Biochemist: This site on a VOC domain-containing protein combines a strand whose backbone offers hydrogen bonds, aromatic side chains to cover, and charged residues close by. How does one minibinder accommodate all three?

The target sequence is: MVKPIPDGYAELTAYLSVADTDEAIAFYSRAFGAKELSRYTAPDGTVPHAQIQIGNTIVMLSDESPATGLPGPKVLGGTPVTLYLFVEDVDATFARATQAGAEEKRPVQVHFFGDRTGQVIDPFGHRWTIASRVEEVSPAEFRRRADAYLRGKS

The starting binder is: MLTVDIERLSENTLMVTVDLNGKELTGYHSKNGSLIIVKYTDIDPKDFDDDDEDYFFLEGMIQYFLTRLR

The two are predicted to dock like this:
Amino acid sequence: MVKPIPDGYAELTAYLSVADTDEAIAFYSRAFGAKELSRYTAPDGTVPHAQIQIGNTIVMLSDESPATGLPGPKVLGGTPVTLYLFVEDVDATFARATQAGAEEKRPVQVHFFGDRTGQVIDPFGHRWTIASRVEEVSPAEFRRRADAYLRGKS
Amino acid sequence: MLTVDIERLSENTLMVTVDLNGKELTGYHSKNGSLIIVKYTDIDPKDFDDDDEDYFFLEGMIQYFLTRLR
Repeated sequence: MVKPIPDGYAELTAYLSVADTDEAIAFYSRAFGAKELSRYTAPDGTVPHAQIQIGNTIVMLSDESPATGLPGPKVLGGTPVTLYLFVEDVDATFARATQAGAEEKRPVQVHFFGDRTGQVIDPFGHRWTIASRVEEVSPAEFRRRADAYLRGKS
Repeated sequence: MLTVDIERLSENTLMVTVDLNGKELTGYHSKNGSLIIVKYTDIDPKDFDDDDEDYFFLEGMIQYFLTRLR
């Protein structure tokens, strides 16, 4: 019996358009320790589909191409999506991402909801929040902190 | 005004929408996945201000409901 949700896949899987999938696989390997699962190179040298493993999630990649009709964030001038990625060591992963070529948008710091996070834009224009959980925050404490934020606005 | 809407899309996947004074984010998470997908629904991507603290607050609301109050 075939499984409707294949082993190894979350129900929700990101599919990213990038200017050059070969370069993207190399970047995600350096930054996030991604492992290539598959790569399909067309006769014209484009890569219409690839799959990589980051942590316990699969991410799909495709070249930006008129044939695919899917521009990436740099072509669009931005993206309405942030990819929020949990990792074992946010400081190490953030450093590797910036060393590999990502642009720092926010430095790593602890936030009221108990995660230590930093944010980068990768060389292909996708936005990543890289996070490690560092504090369990009870519902009561979360409410208190959220209320404090809302009261502090002008 | 802050609003929060939680919708179960499947046994394993939640969607949370938060809105603070017209700034709206929707987050999606499948149980046990290391990736949360956050979509900004109120603004043209070209106009997004990386430094707007309200969006980081709203991201915190989203991830808390998606990962801690399941």

Structural biologist: The structures and effects I describe are computed predictions, plausible but unconfirmed by measurement. The binder's fourth strand pairs with the target backbone from P80 to Y84, while its helix meets target aromatics including F112, F113, F142 and Y149.

Biochemist: Does changing the binder's F to D at position 48 reduce binding?

Structural biologist: No, predicted binding holds. This loop phenylalanine rests against target R127, whereas aspartate finds no lasting partner, so the ring's contact seems dispensable. The starting sequence remains the working design.

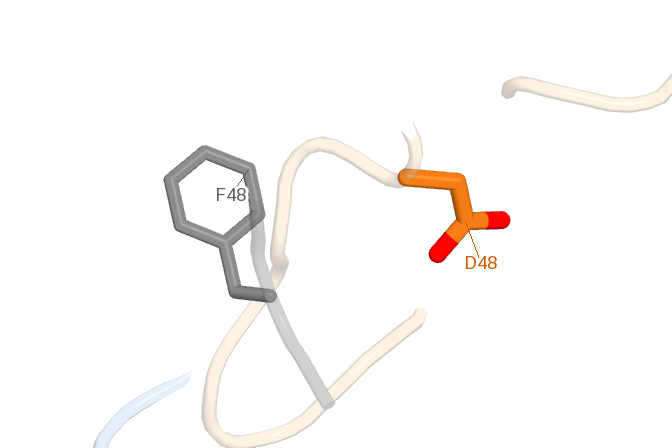
F to D at position 48, with the old binder overlaid on the new pose, the old side chain gray and the new orange; target residues, otherwise blue, are too distant to draw. The close-ups each come from a single predicted structure, whose polar contacts are dashed; the text counts only contacts that most of the models share.

Biochemist: Which direction does binding move with F to Y at position 56?

Structural biologist: Nowhere; the prediction stays flat. Both rings lean from the helix onto target R106. Tyrosine adds a hydrogen bond to that arginine, but binder E53 loses its salt bridge to it, perhaps an even trade.

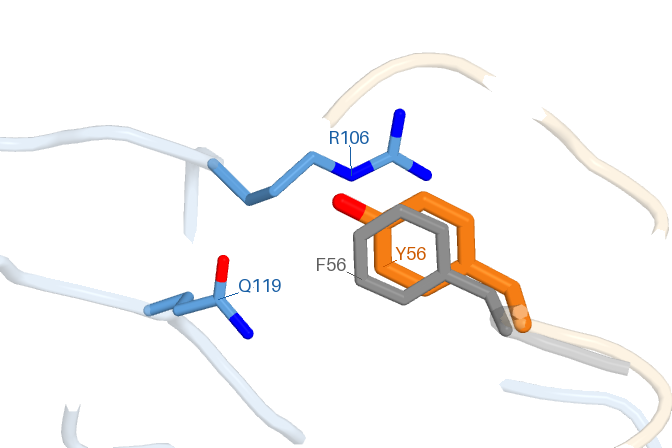
F to Y at position 56, with target R106 and Q119.

Biochemist: Can the variant with Y to W at position 64 out-bind the working design?

Structural biologist: No, it ties in the model. This helix tyrosine touches target V137 and F142 and hydrogen-bonds to the backbone of V137 and S138. Tryptophan gives up those bonds and covers target P139 and F142, while binder Q63 gains contacts that may help compensate.

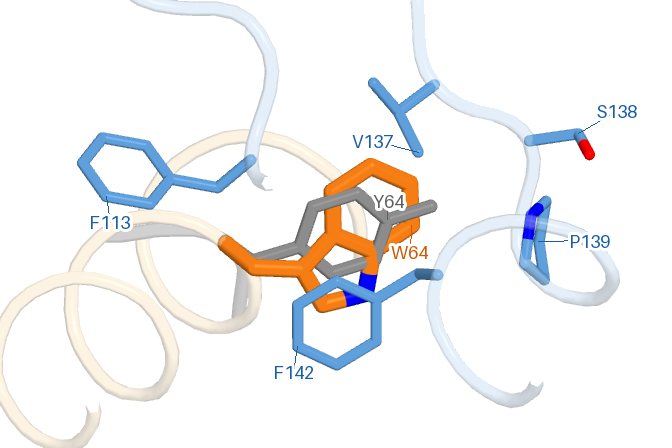
Y to W at position 64, with target F113, V137, S138, P139 and F142.

Biochemist: Take K to Q at position 46, D to E at 50, M to H at 61 and T to S at 67. Is that a stronger or weaker candidate?

Structural biologist: Neither; predicted binding seems equivalent. Much of the chemistry survives: binder E50 keeps the loop's salt bridge to target K105, and on the helix, H61 still meets target F142 and S67 still hydrogen-bonds to target R133. Position 46 loosens its contact with target G77.

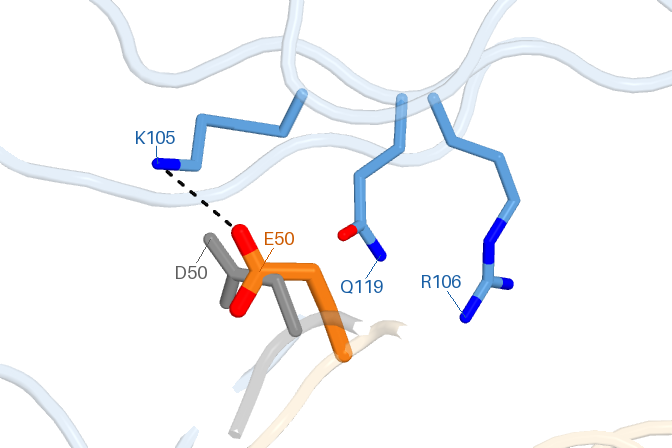
D to E at position 50, with target K105, R106 and Q119.

Biochemist: If the working design acquires G to I at position 33 and F to W at 56, where would binding move?

Structural biologist: Downward, the model suggests. Tryptophan keeps the contact with target R106. Isoleucine reaches target T57, L83 and W128, where glycine only grazes N56, but neighbouring binder S34 loses its hydrogen bonds to target N56 and F86. The branched side chain may displace this loop, though neither substitution is isolated.

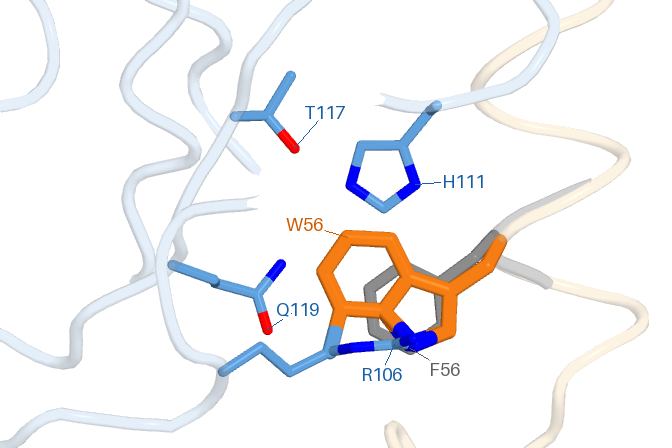
F to W at position 56, with target R106, H111, T117 and Q119.

Biochemist: Does combining I to S at position 37, D to G at 50, E to Y at 53 and F to L at 56 reduce binding?

Structural biologist: Yes, predicted binding falls. On the pairing strand, serine loses isoleucine's hydrophobic contacts with target L12 and A14. Removing the two acids costs their salt bridges to target K105 and R106, and leucine shifts to target H111. Any of these could contribute.

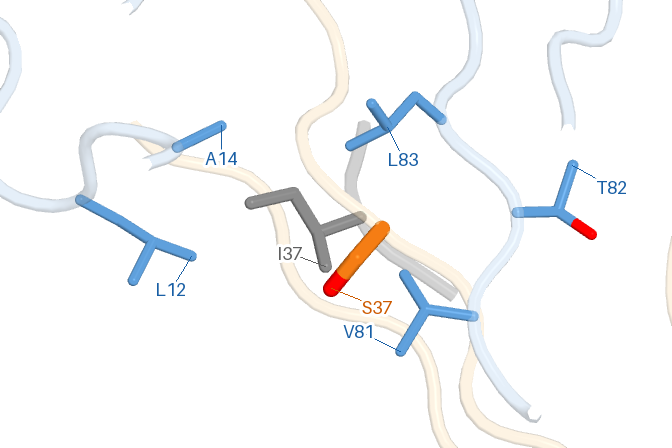
I to S at position 37, with target L12, A14 and V81 to L83.

Biochemist: Which way does binding go with V to I at position 38 and F to E at 56?

Structural biologist: Upward in the prediction, and this becomes the working design. Isoleucine keeps the strand's backbone bond to target T82, and its extra carbon brings contact with target Y84. Glutamate lies against target H111, while binder E59 replaces E53 as the salt-bridge partner of target R106. Either substitution could be responsible.

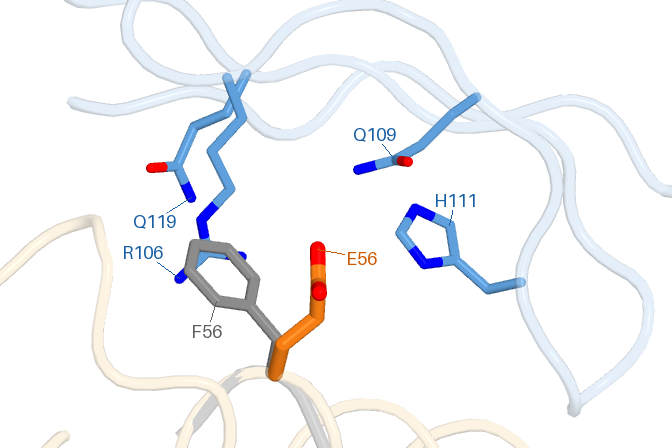
F to E at position 56, with target R106, Q109, H111 and Q119.

Biochemist: Can a variant with G to I at position 60 and R to M at 68 beat that?

Structural biologist: No, it is predicted to fall short. Isoleucine adds helix contacts with target H111, F112, F113 and F142. Methionine, however, cannot reproduce arginine's salt bridge to target D115 or its hydrogen bonds to the backbone of target F113 and E135. That loss may outweigh the added packing, or isoleucine may crowd the helix.

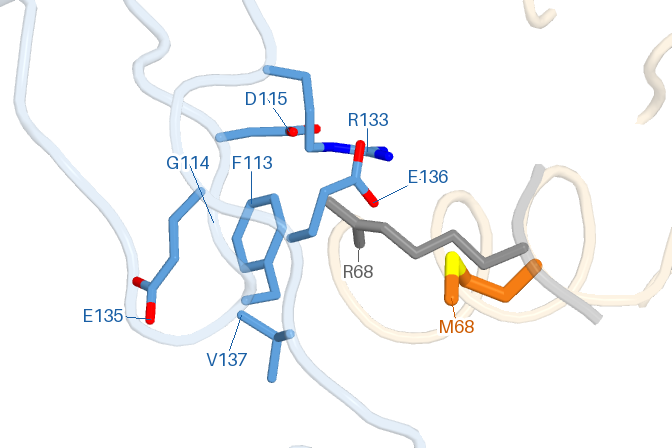
R to M at position 68, with target residues including F113, D115, R133 and E135.

Biochemist: Would G to S at position 33 make a stronger or weaker candidate?

Structural biologist: Stronger, by the prediction, so it is carried forward. Glycine only brushes target N56, and serine only brushes target A10, N56 and T57, so the contacts don't explain the gain. Serine might restrain the loop without isoleucine's bulk.

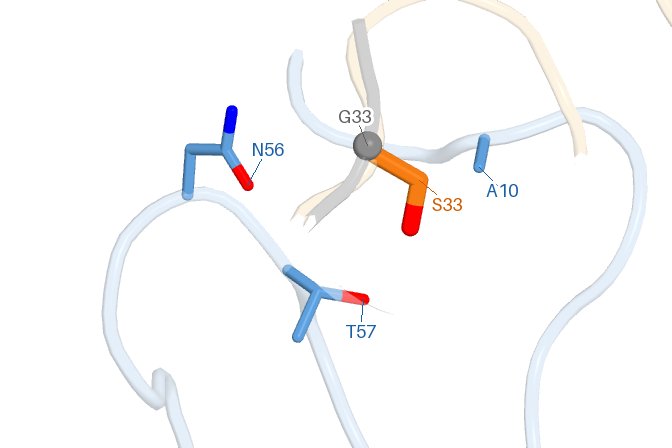
G to S at position 33, with target A10, N56 and T57.

Biochemist: Suppose we add S to N at position 34, F to I at 48, D to K at 51 and Q to A at 63. Where would binding move?

Structural biologist: Upward, the model suggests, and all four join the working design. In the loop, asparagine adds packing against target N56 and another hydrogen bond to the backbone of target F86, though serine's side-chain bonds to N56 go. Alanine drops glutamine's bond to target R133 but still touches target Y84 and F113, while binder E59 gains contacts with target Y84 and T129. Binder I48 hardly reaches the target, and position 51 has no steady partner either way. No single substitution can take the credit.

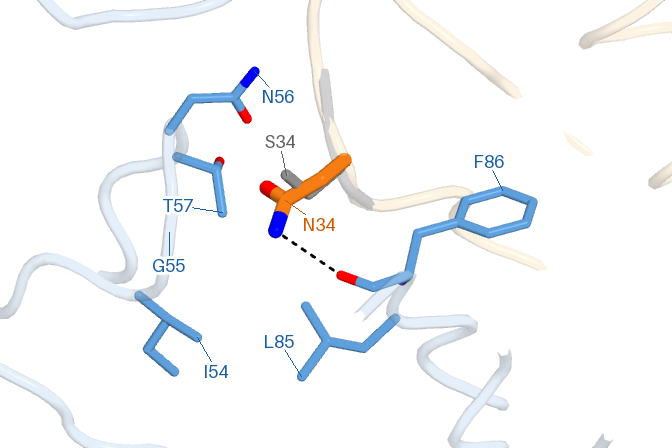
S to N at position 34, with target I54 to T57, L85 and F86.

Biochemist: Does E to N at position 56 reduce binding?

Structural biologist: No, it is expected to hold. Glutamate touches target R106 and H111; asparagine touches R106 and hydrogen-bonds to it. A negative charge seems unnecessary here, though the working design keeps E56.

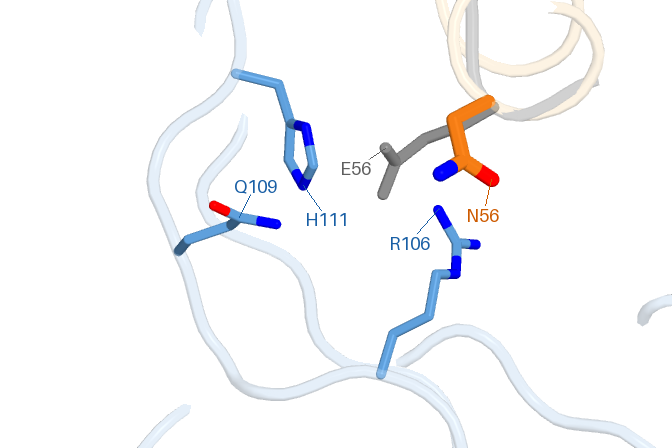
E to N at position 56, with target R106, Q109 and H111.

Biochemist: Which direction does binding move with Y to Q at position 40, E to A at 59, Y to K at 64 and L to Y at 69?

Structural biologist: Downward, as modelled. Glutamine keeps the backbone bond to target P80 but loses the ring's packing. Alanine forfeits glutamate's contacts with target Y84, R106 and T129. Lysine loses tyrosine's contacts with target F113 and S138, and binder R68 loses its salt bridge to target D115. Position 69 offers little contact before or after. The losses can't be weighed separately.

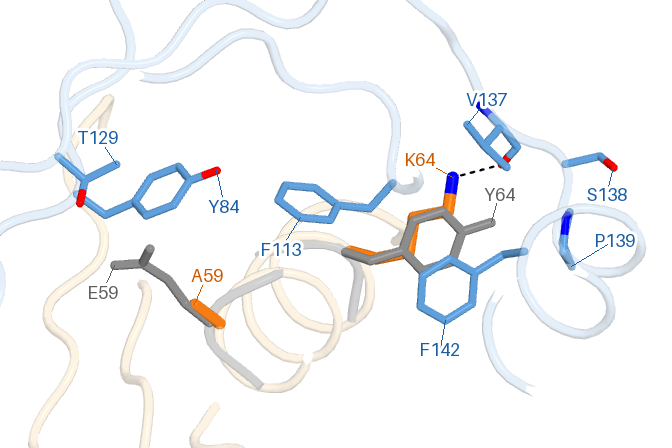
Y to K at position 64 and E to A at 59, with target residues including Y84, F113, T129, V137 and F142.

Biochemist: Can N to F at position 32 with E to M at 59 out-bind the working design?

Structural biologist: No, the prediction is a tie. Position 32 bonds to target N56 through its backbone, which phenylalanine preserves. Methionine gives up glutamate's polar links to target R106 and T129 but lies against target T82 and Y84, while binder E56 takes over the salt bridge. Those gains may compensate.

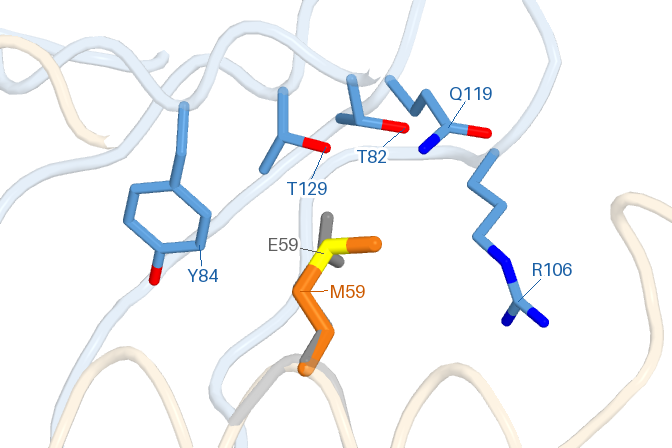
E to M at position 59, with target T82, Y84, R106, Q119 and T129.

Biochemist: Is the variant with L to D at position 2 stronger or weaker?

Structural biologist: Neither; computed binding is about the same. Both side chains reach target L150 from the first strand. An acid is a poor match for leucine, so this contact probably contributes little.

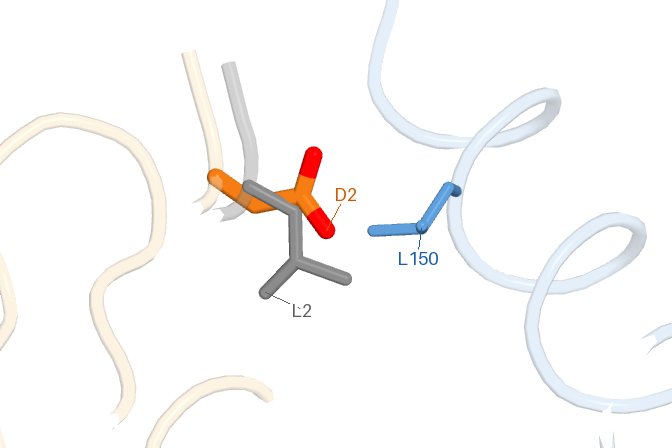
L to D at position 2, with target L150.

Biochemist: If the working design takes Y to F at position 40, where would binding go?

Structural biologist: Probably nowhere; the prediction is level. Phenylalanine preserves both the backbone bond and the ring contact with target P80, suggesting the hydroxyl is optional.

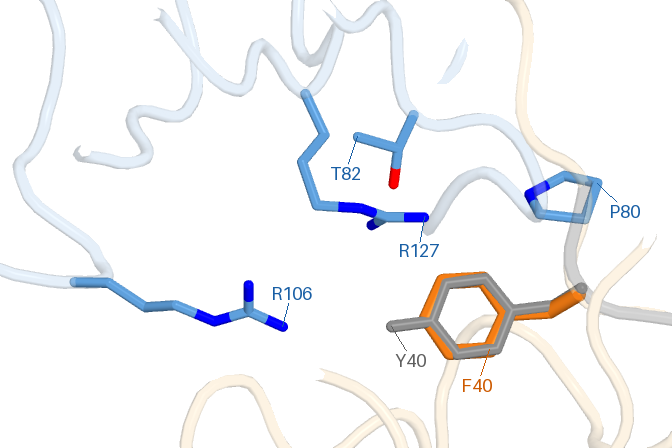
Y to F at position 40, with target P80, T82, R106 and R127.

Biochemist: Do N to D at position 12, N to S at 34, I to L at 36 and E to F at 56 together reduce binding?

Structural biologist: No, modelled binding holds. Aspartate replaces a loop hydrogen bond to target E11 with a nearby like charge, normally unfavourable. Serine still bonds to target N56 and F86, leucine preserves the strand's contacts with target Y84 and F86, and phenylalanine still touches target R106 and H111. Opposing effects could be hidden in the tie.

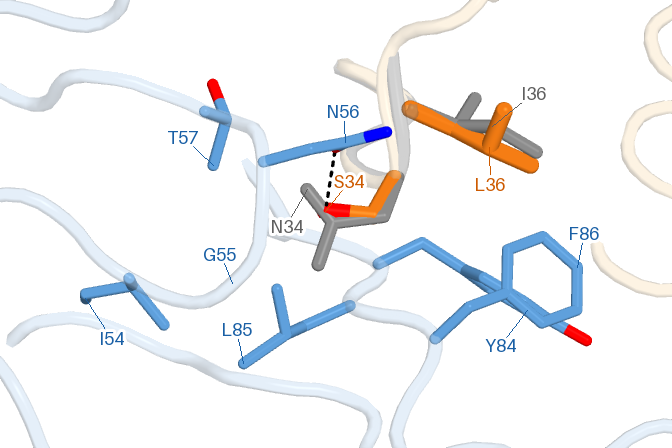
N to S at position 34 and I to L at 36, with target I54 to T57 and Y84 to F86.

Biochemist: Which design comes out best overall?

Structural biologist: The one carrying S33, N34, I38, I48, K51, E56 and A63. It is predicted to be far better than the start, with a confidently modelled interface.

Its sequence is: MLTVDIERLSENTLMVTVDLNGKELTGYHSKNSNLIIIKYTDIDPKDIDDKDEDYEFLEGMIAYFLTRLR

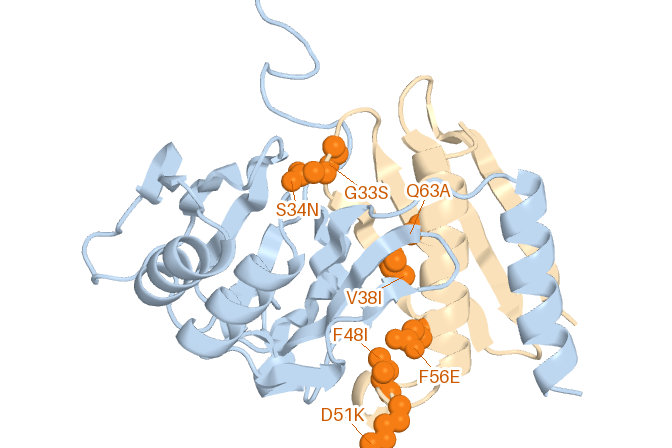
The whole final complex, with the target pale blue, the binder pale orange and side chains that differ from the start as orange spheres.

Biochemist: So what does this target want from a binder?

Structural biologist: The predictions favour backbone pairing through binder positions 34, 36, 38 and 40, with hydrophobic side chains from 35 to 38 and a ring at 40. In the preceding loop they favour serine at 33, the only substitution that improves the design on its own.

Along the helix, the favoured design sets F57, M61 and an aromatic at 64 against the target's hydrophobic patch around F112, F142 and Y149. Binder D54 pairs with target K153, and binder R68 with target D115. Alanine suffices at 63, either glutamate or methionine serves at 59, and 56 accepts aromatic or polar side chains.

The predictions caution against bulk at 33 or 60, short side chains at 37 or 59, removing the rings at 40 and 64, and losing R68, although each warning comes from combined substitutions. Extra packing appears to be a poor bargain when it comes with broken hydrogen bonds around binder positions 34 or 68.